Side-chain replacements in a minibinder against an SMI1/KNR4 family protein

The target was an SMI1/KNR4 family protein from Actinomycetes.

Target sequence: MDELADLEAYLGVVLPEEYRSFLTEVGAGGAGPTYGVFPVRREPAGTWRWHGDGADLTRVPLLATPFPVRRISSVVLAELQQSCPDEVDFDDEVAFDAAMQAYEERVEALLWDDALTAGAICLEHLGCAQRTWLVVSGPARGQMWDDPRSDELDLRPVLGPGGSTPVTFGAWYLRWLDAAERATG

Starting binder sequence: MKRIFVKKNSESLILIISPNGSPLNPDDYKDEDLILVGVFYKFTSNGFDEDKPVGLLFRRKKR

Co-folded model of the target and the binder:
Amino acid sequence: MDELADLEAYLGVVLPEEYRSFLTEVGAGGAGPTYGVFPVRREPAGTWRWHGDGADLTRVPLLATPFPVRRISSVVLAELQQSCPDEVDFDDEVAFDAAMQAYEERVEALLWDDALTAGAICLEHLGCAQRTWLVVSGPARGQMWDDPRSDELDLRPVLGPGGSTPVTFGAWYLRWLDAAERATG
Amino acid sequence: MKRIFVKKNSESLILIISPNGSPLNPDDYKDEDLILVGVFYKFTSNGFDEDKPVGLLFRRKKR
Repeated sequence: MDELADLEAYLGVVLPEEYRSFLTEVGAGGAGPTYGVFPVRREPAGTWRWHGDGADLTRVPLLATPFPVRRISSVVLAELQQSCPDEVDFDDEVAFDAAMQAYEERVEALLWDDALTAGAICLEHLGCAQRTWLVVSGPARGQMWDDPRSDELDLRPVLGPGGSTPVTFGAWYLRWLDAAERATG
Repeated sequence: MKRIFVKKNSESLILIISPNGSPLNPDDYKDEDLILVGVFYKFTSNGFDEDKPVGLLFRRKKR
């Protein structure tokens, strides 16, 4: 489809085959888990953009950079969390607020660095600023990853029924569709 | 050529795709036994109108 070639040329990557099939067989986005799959739309300026709460987390210039499968160590993350200021340790509110701002900057630097989601497209919002990403570059290409950074946790792969096998976009979407078929009204 | 999301209709799950890309109106498919699960938007380089879906997914109520 000419639209798919135009999109991939804009992004600078070839999209995972299951997501390409979704775009051509189903649509730009819509019905899906929770609030749905973010639709991708060509803007008047000729760029392409996903639409949804968190879609702006996708960094098109980084899509060709391999998604880092080596994640933040649990020791490093625990050390950050332990550094969270406690108001009882401060004599005044201004000093506490300054310490909290510095902490929040450290959280942003560690957990919200754009490099952590290089090579991935944010496709879904689960609520409470939790999201799901499709990996498009690197060893995890085609996999879906959960993003619980709003809880100060690093991204992790969505796992299949056995709890050890990462799911791909197709398996992820069809799992939801099968569950929707079985739901009672 | 690999078709992963081929249209699937069953007694309880009904997918309707616009044959020519024209918008579908969910109200044209009202049935007391159908619940609209969601809609799909057209994949197009010309943009799309969020109020004019080209696909509808219904689930039939279980008795």

All structures and binding outcomes here were predicted computationally, not measured in experiments.

The first design carried F43Q. In the starting binder, the initial baseline, loop residue Phe43 nestled among the target's Met1, Glu3, Leu4, Leu7, Leu23, Ala28, Val40 and Trp48. The replacement was predicted to be severely damaging, and no reliable binding arrangement emerged. A polar amide was probably a poor substitute for a phenyl ring in this largely hydrophobic pocket.

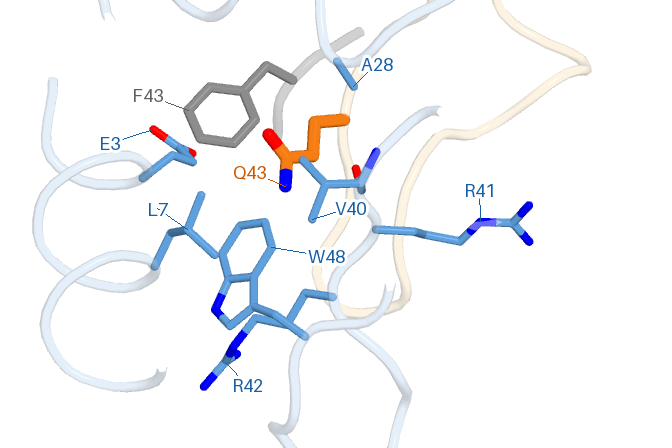
F43Q overlaid on the baseline pose, with the old side chain gray, the new one orange and target residues, including Leu7, Val40 and Trp48, blue. Throughout, dashed lines are the polar contacts of just the one model drawn; the discussion ignores those that don't recur across predictions.

The pair S45T/E50D altered two binder loop residues: Ser45, which lay against target Glu3 and Trp48, and Glu50, which formed a salt bridge with target Arg41. The predicted effect was neutral, and the baseline stayed. Thr45 additionally reached target Asp6 and Arg42, while Asp50 had a backbone hydrogen bond to Arg41 in place of the bridge. Gains and losses may have cancelled, or both may have been minor.

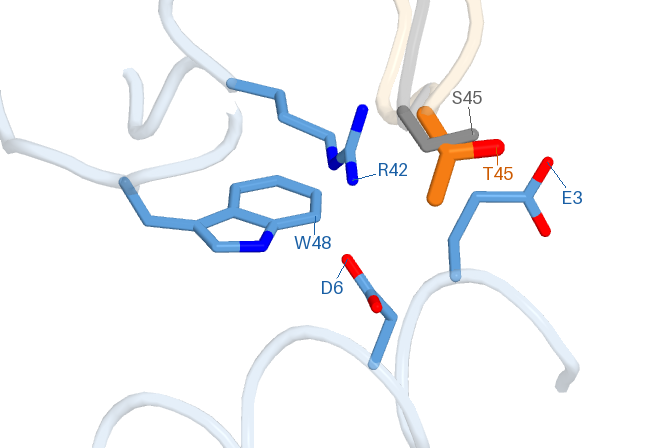
S45T beside target Glu3, Asp6, Arg42 and Trp48.

F43Y added a hydroxyl to the binder ring that sat against target Leu7, Leu23 and Val40. This design was far inferior by the score and could not be placed with confidence. Aromatic character alone was apparently insufficient, perhaps because the pocket offered the hydroxyl neither room nor a hydrogen-bonding partner.

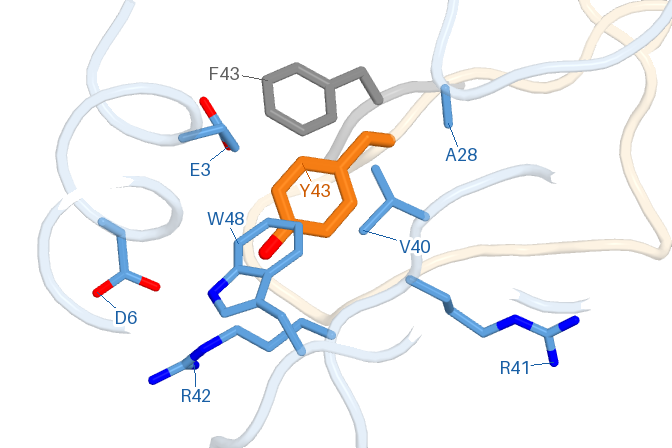
F43Y superimposed on the baseline pose near target Ala28, Val40 and Trp48.

Next came Y41W/S45K. Binder loop residue Tyr41 made backbone hydrogen bonds with target Ala28 and Gly29 and rested on Gly30 and Pro39, while Ser45 met target Glu3 and Trp48. The pair was predicted to be advantageous and became the baseline. Trp41 kept the backbone bonds and also covered Gly29. Lys45 hydrogen-bonded to the backbone of target Met1 and added contacts with Asp6 and Arg42. The broader ring plausibly suited the exposed glycine backbone, and the positive charge the nearby acidic residues, but neither replacement was tested alone.

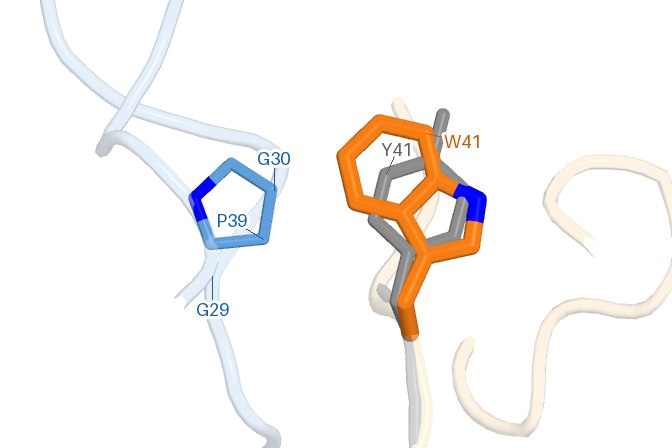
Y41W with target Gly29, Gly30 and Pro39.

In the binder's second strand, F40L replaced a ring that contacted target Phe22, Val26, Gly30 and Ala31. The predicted effect was negative. Leu40 failed to reach Phe22, and the binder shifted. Despite some new contacts elsewhere, its Phe5 left target Glu25 and Val26, and its Ser10 lost a hydrogen bond to target Glu181. The reach of phenylalanine seemed to help seat the whole binder.

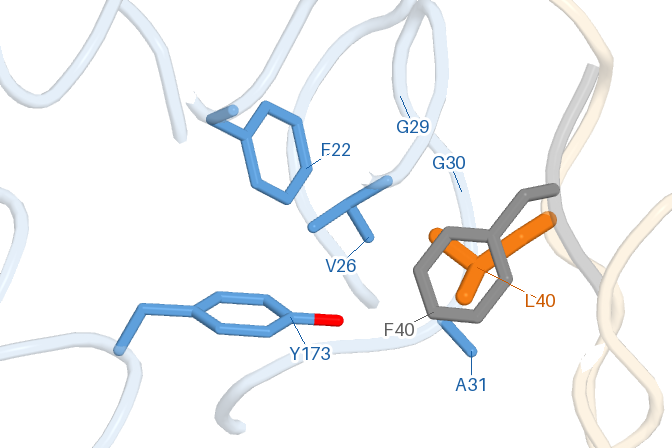
F40L among target Phe22, Val26, Ala31 and Tyr173.

I4E put a charge on a binder loop position that only grazed target Glu18 and Leu174. It was predicted to be tolerated, with no gain, and was not carried forward. Glu4 still brushed Leu174, although binder Phe5 lost contact with target Glu25. The isoleucine side chain probably contributed little in this baseline.

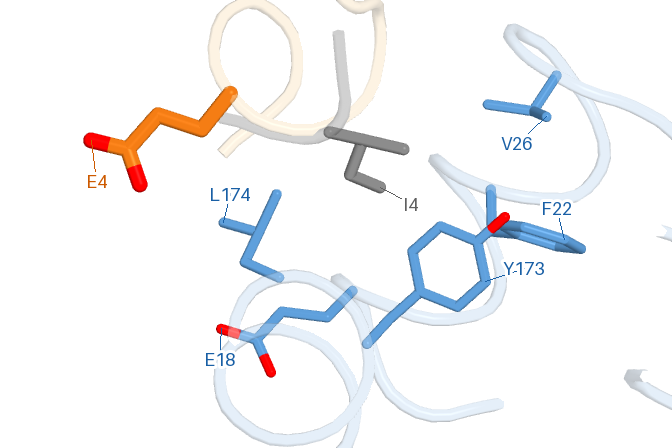
I4E near target Glu18, Phe22 and Leu174.

F5R/F43Y changed two binder loop rings, Phe5 on target Glu25 and Val26, and Phe43 in the hydrophobic pocket. By the score, the result was greatly inferior, and it had no dependable pose. Because F43Y had behaved similarly alone, the design revealed little about arginine at position 5.

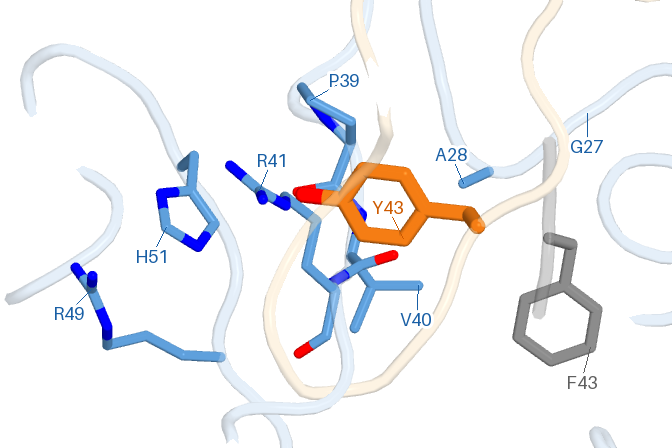
F43Y laid onto the baseline pose, with target Ala28, Pro39, Val40 and Arg41.

Another design combined V39M/T44Q. Val39, in the binder's second strand, paired through its backbone with target Ala31, and loop residue Thr44 lightly touched target Glu3, Arg42 and Trp48. The combination was predicted to be damaging. Both new residues preserved those contacts, but binder Trp41 no longer packed against target Gly29 and Gly30. Either longer side chain might have disturbed the intervening segment.

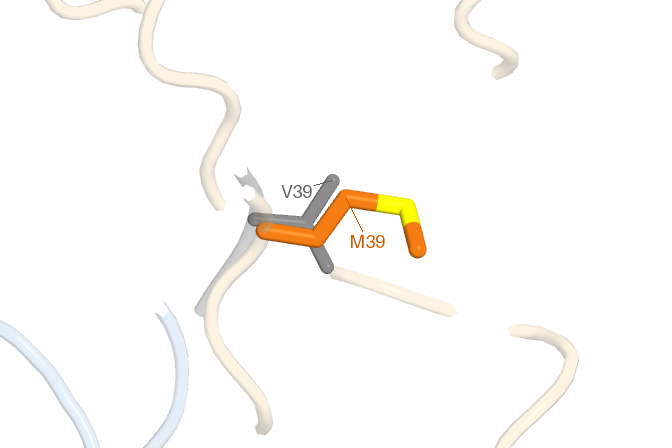
V39M, with no target residue close enough to be drawn.

W41R exchanged the binder's indole, which lay across target Gly29, Gly30 and Pro39, for a flexible, charged side chain. The predicted effect was strongly negative, and the binder's placement became uncertain. Arginine could in principle have made the same backbone hydrogen bonds, so the aromatic face shared by tyrosine and tryptophan was probably what it lacked.

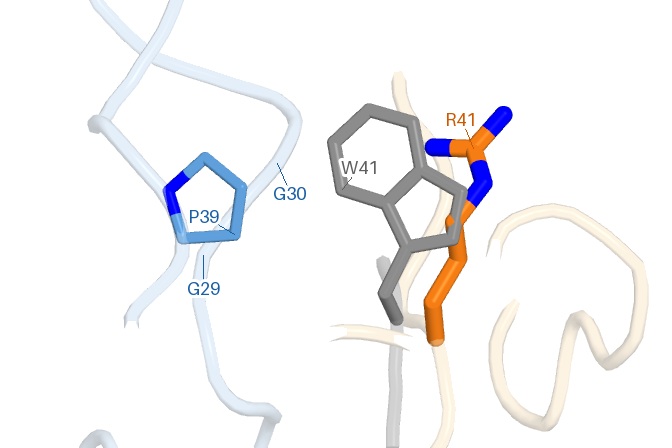
W41R overlaid on the baseline pose at target Gly29, Gly30 and Pro39.

K7F/W41G removed that same indole from the target's glycine-rich loop and replaced binder Lys7, a loop residue in marginal contact with target Glu181. This design was far inferior by the score, with no trustworthy model of the complex. Lost ring packing and a looser backbone at position 41 offered a likely explanation, although K7F could have contributed.

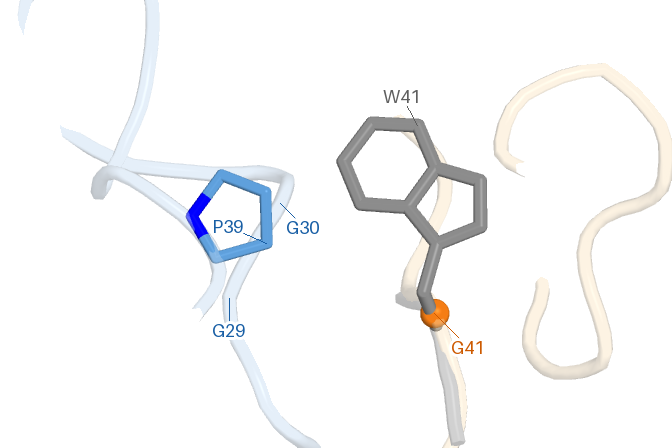
W41G beside target Gly29, Gly30 and Pro39.

F43L/K45E altered both the binder's pocket residue and the lysine that lay against target Glu3, Asp6, Arg42 and Trp48. Together they were predicted to be highly damaging. Leu43 retained target Glu3, Leu4, Ala28 and Trp48 but missed Leu7, Leu23 and Val40, and Glu45 merely skimmed Arg42. An underfilled pocket and repulsion from the target's acidic residues were both plausible causes.

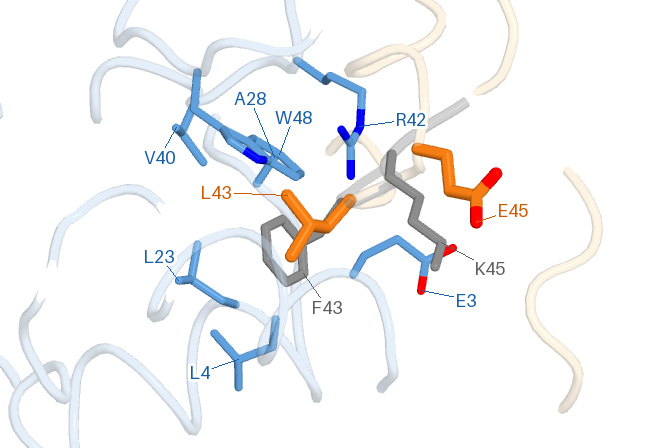
F43L/K45E with target Glu3, Leu4, Leu23, Arg42 and Trp48.

In F5L/K45E, the same charge reversal beside target Glu3 and Asp6 accompanied replacement of the binder ring resting on target Glu25 and Val26. A large negative effect was predicted. Leu5 kept only a faint contact with Glu25, Glu45 hardly touched Glu3 and Arg42, and binder Trp41 lost its packing on the target glycines. The recurrence of K45E cast suspicion on negative charge there without isolating its effect.

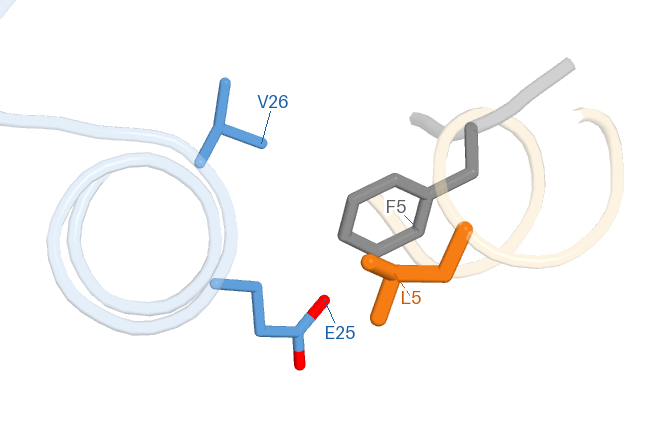
F5L next to target Glu25 and Val26.

F48M/R59I involved binder loop residue Phe48, which leaned on target Arg41 and made a backbone hydrogen bond to it, and third-strand residue Arg59, which touched target Ala183. The design was markedly inferior by the score. Met48 kept the packing without the hydrogen bond, and Ile59 made no lasting contact. The binder shifted, its Ser10 and Leu13 parting from target Glu181. Either original residue may have helped to hold the orientation.

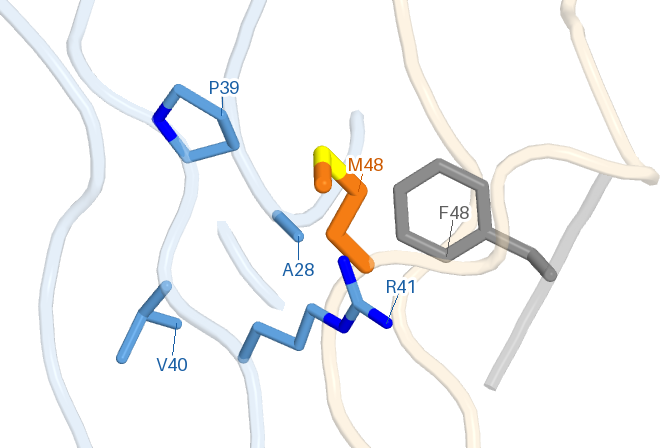
F48M near target Pro39 and Arg41, with the earlier binder laid onto the new pose.

The single replacement T44I enlarged a binder loop residue at the fringe of target Glu3, Arg42 and Trp48. It was predicted to be damaging. Ile44 made the same glancing contacts, and binder Phe5 lost touch with target Glu25. The local contacts did not explain the result.

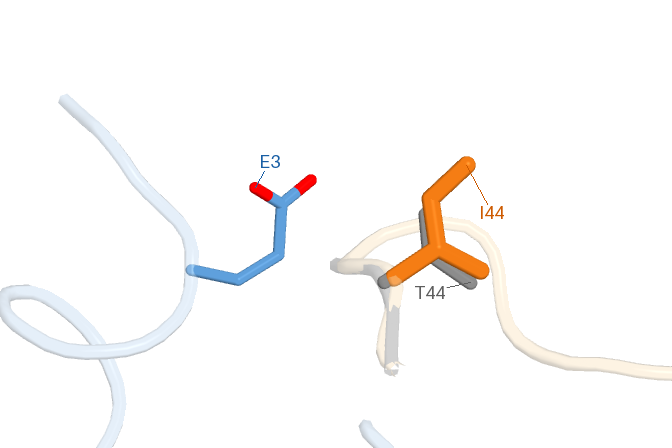
T44I beside target Glu3.

F43T/E50R put a small polar residue in place of the binder's pocket-filling ring and reversed the charge of Glu50, the salt-bridge partner of target Arg41. The predicted effect was sharply negative, and no credible pose was found. Given the other variants at position 43, losing the ring was probably sufficient, though repulsion between the arginines may have added to it.

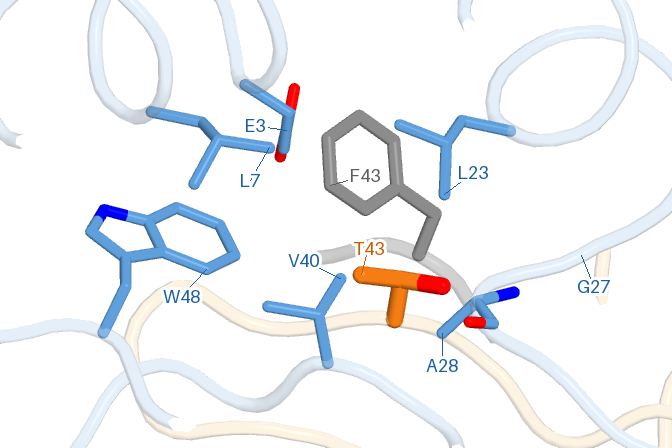
F43T superimposed on the baseline pose among target Leu7, Leu23, Val40 and Trp48.

T44S removed a methyl group from the binder threonine that brushed target Glu3, Arg42 and Trp48. This design was superior by the score and became the baseline. Ser44 remained peripheral, but contacts appeared elsewhere: binder Ile17 with target Val26, binder Phe43 with target Gly27, and binder Phe48 with target Ala28. A smaller residue may have let the loop settle closer, consistent with the poorer designs containing isoleucine or glutamine here.

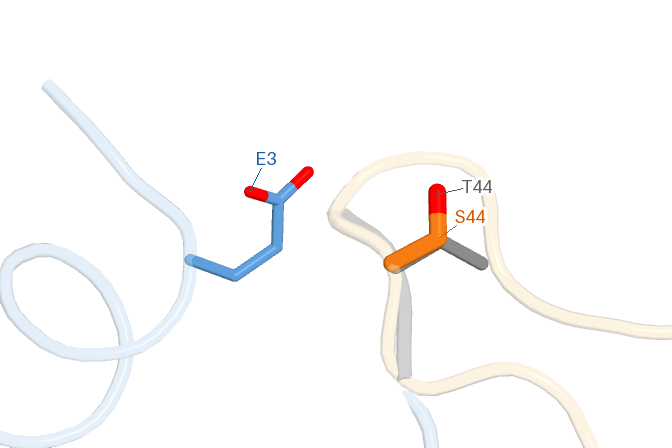
T44S beside target Glu3.

I17K/P26V changed Ile17, which reached target Val26 from the binder's first strand, and binder Pro26, a loop residue without persistent target contact. The pair was predicted to be tolerated but brought no advantage, so it was not kept. Lys17 hydrogen-bonded to the backbone of target Glu25, and binder Lys62 met target Thr184. Meanwhile binder Met1 lost target Glu17, and binder Ile4 lost target Glu18 and Glu25. These exchanges may have roughly balanced.

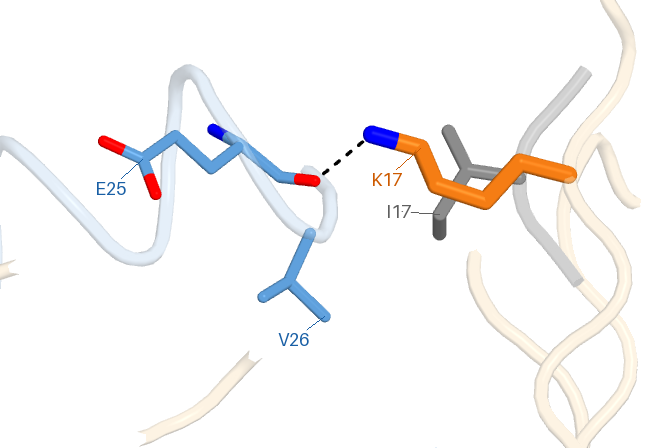
I17K with target Glu25 and Val26.

The best design overall carried Y41W/T44S/S45K. It was far superior to the starting binder by the score, and its interface was predicted with confidence.

Final binder sequence: MKRIFVKKNSESLILIISPNGSPLNPDDYKDEDLILVGVFWKFSKNGFDEDKPVGLLFRRKKR

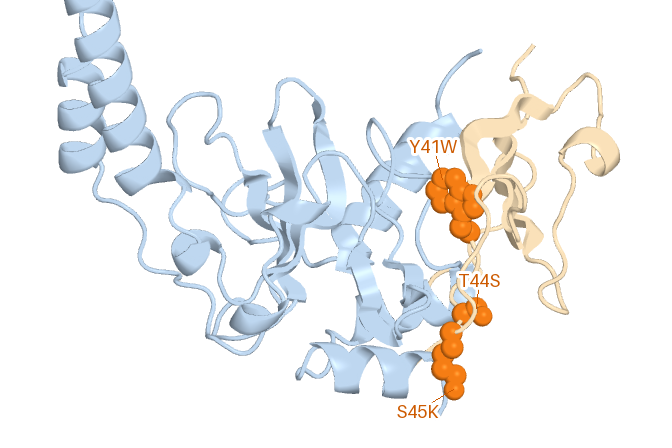
The final complex, with the target pale blue, the binder pale orange and the Y41W/T44S/S45K side chains as orange spheres.

For this target, the predictions favored an interface centered on binder residues 39 to 48. Position 43 called for phenylalanine in the pocket lined by target Leu4, Leu7, Leu23, Val40 and Trp48. Position 41 suited a broad aromatic ring over target Gly29, Gly30 and Pro39, and phenylalanine at position 40 reached target Phe22 where leucine did not. Backbone hydrogen bonds from binder positions 39 and 41 tied this segment to the target's glycine-rich loop. Small serine was preferred at position 44, and lysine at position 45 appeared to suit target Glu3 and Asp6, although its benefit was never separated from that of Trp41.

Around this center, the final model placed binder Phe5 against a patch including target Phe22, Val26, Phe169, Tyr173 and Leu174. Binder Leu13, Val37 and Leu57 lay along the target helix bearing Trp176 and Leu177, but were never varied. Evidence for retaining binder Phe5, Phe48 and Arg59 came only from paired replacements, while positions 4, 17, 26 and 50 each accepted a change. The predictions argued against smaller or more polar residues at position 43, loss of the rings at 40 and 41, added bulk at 44 and, less certainly, negative charge at 45.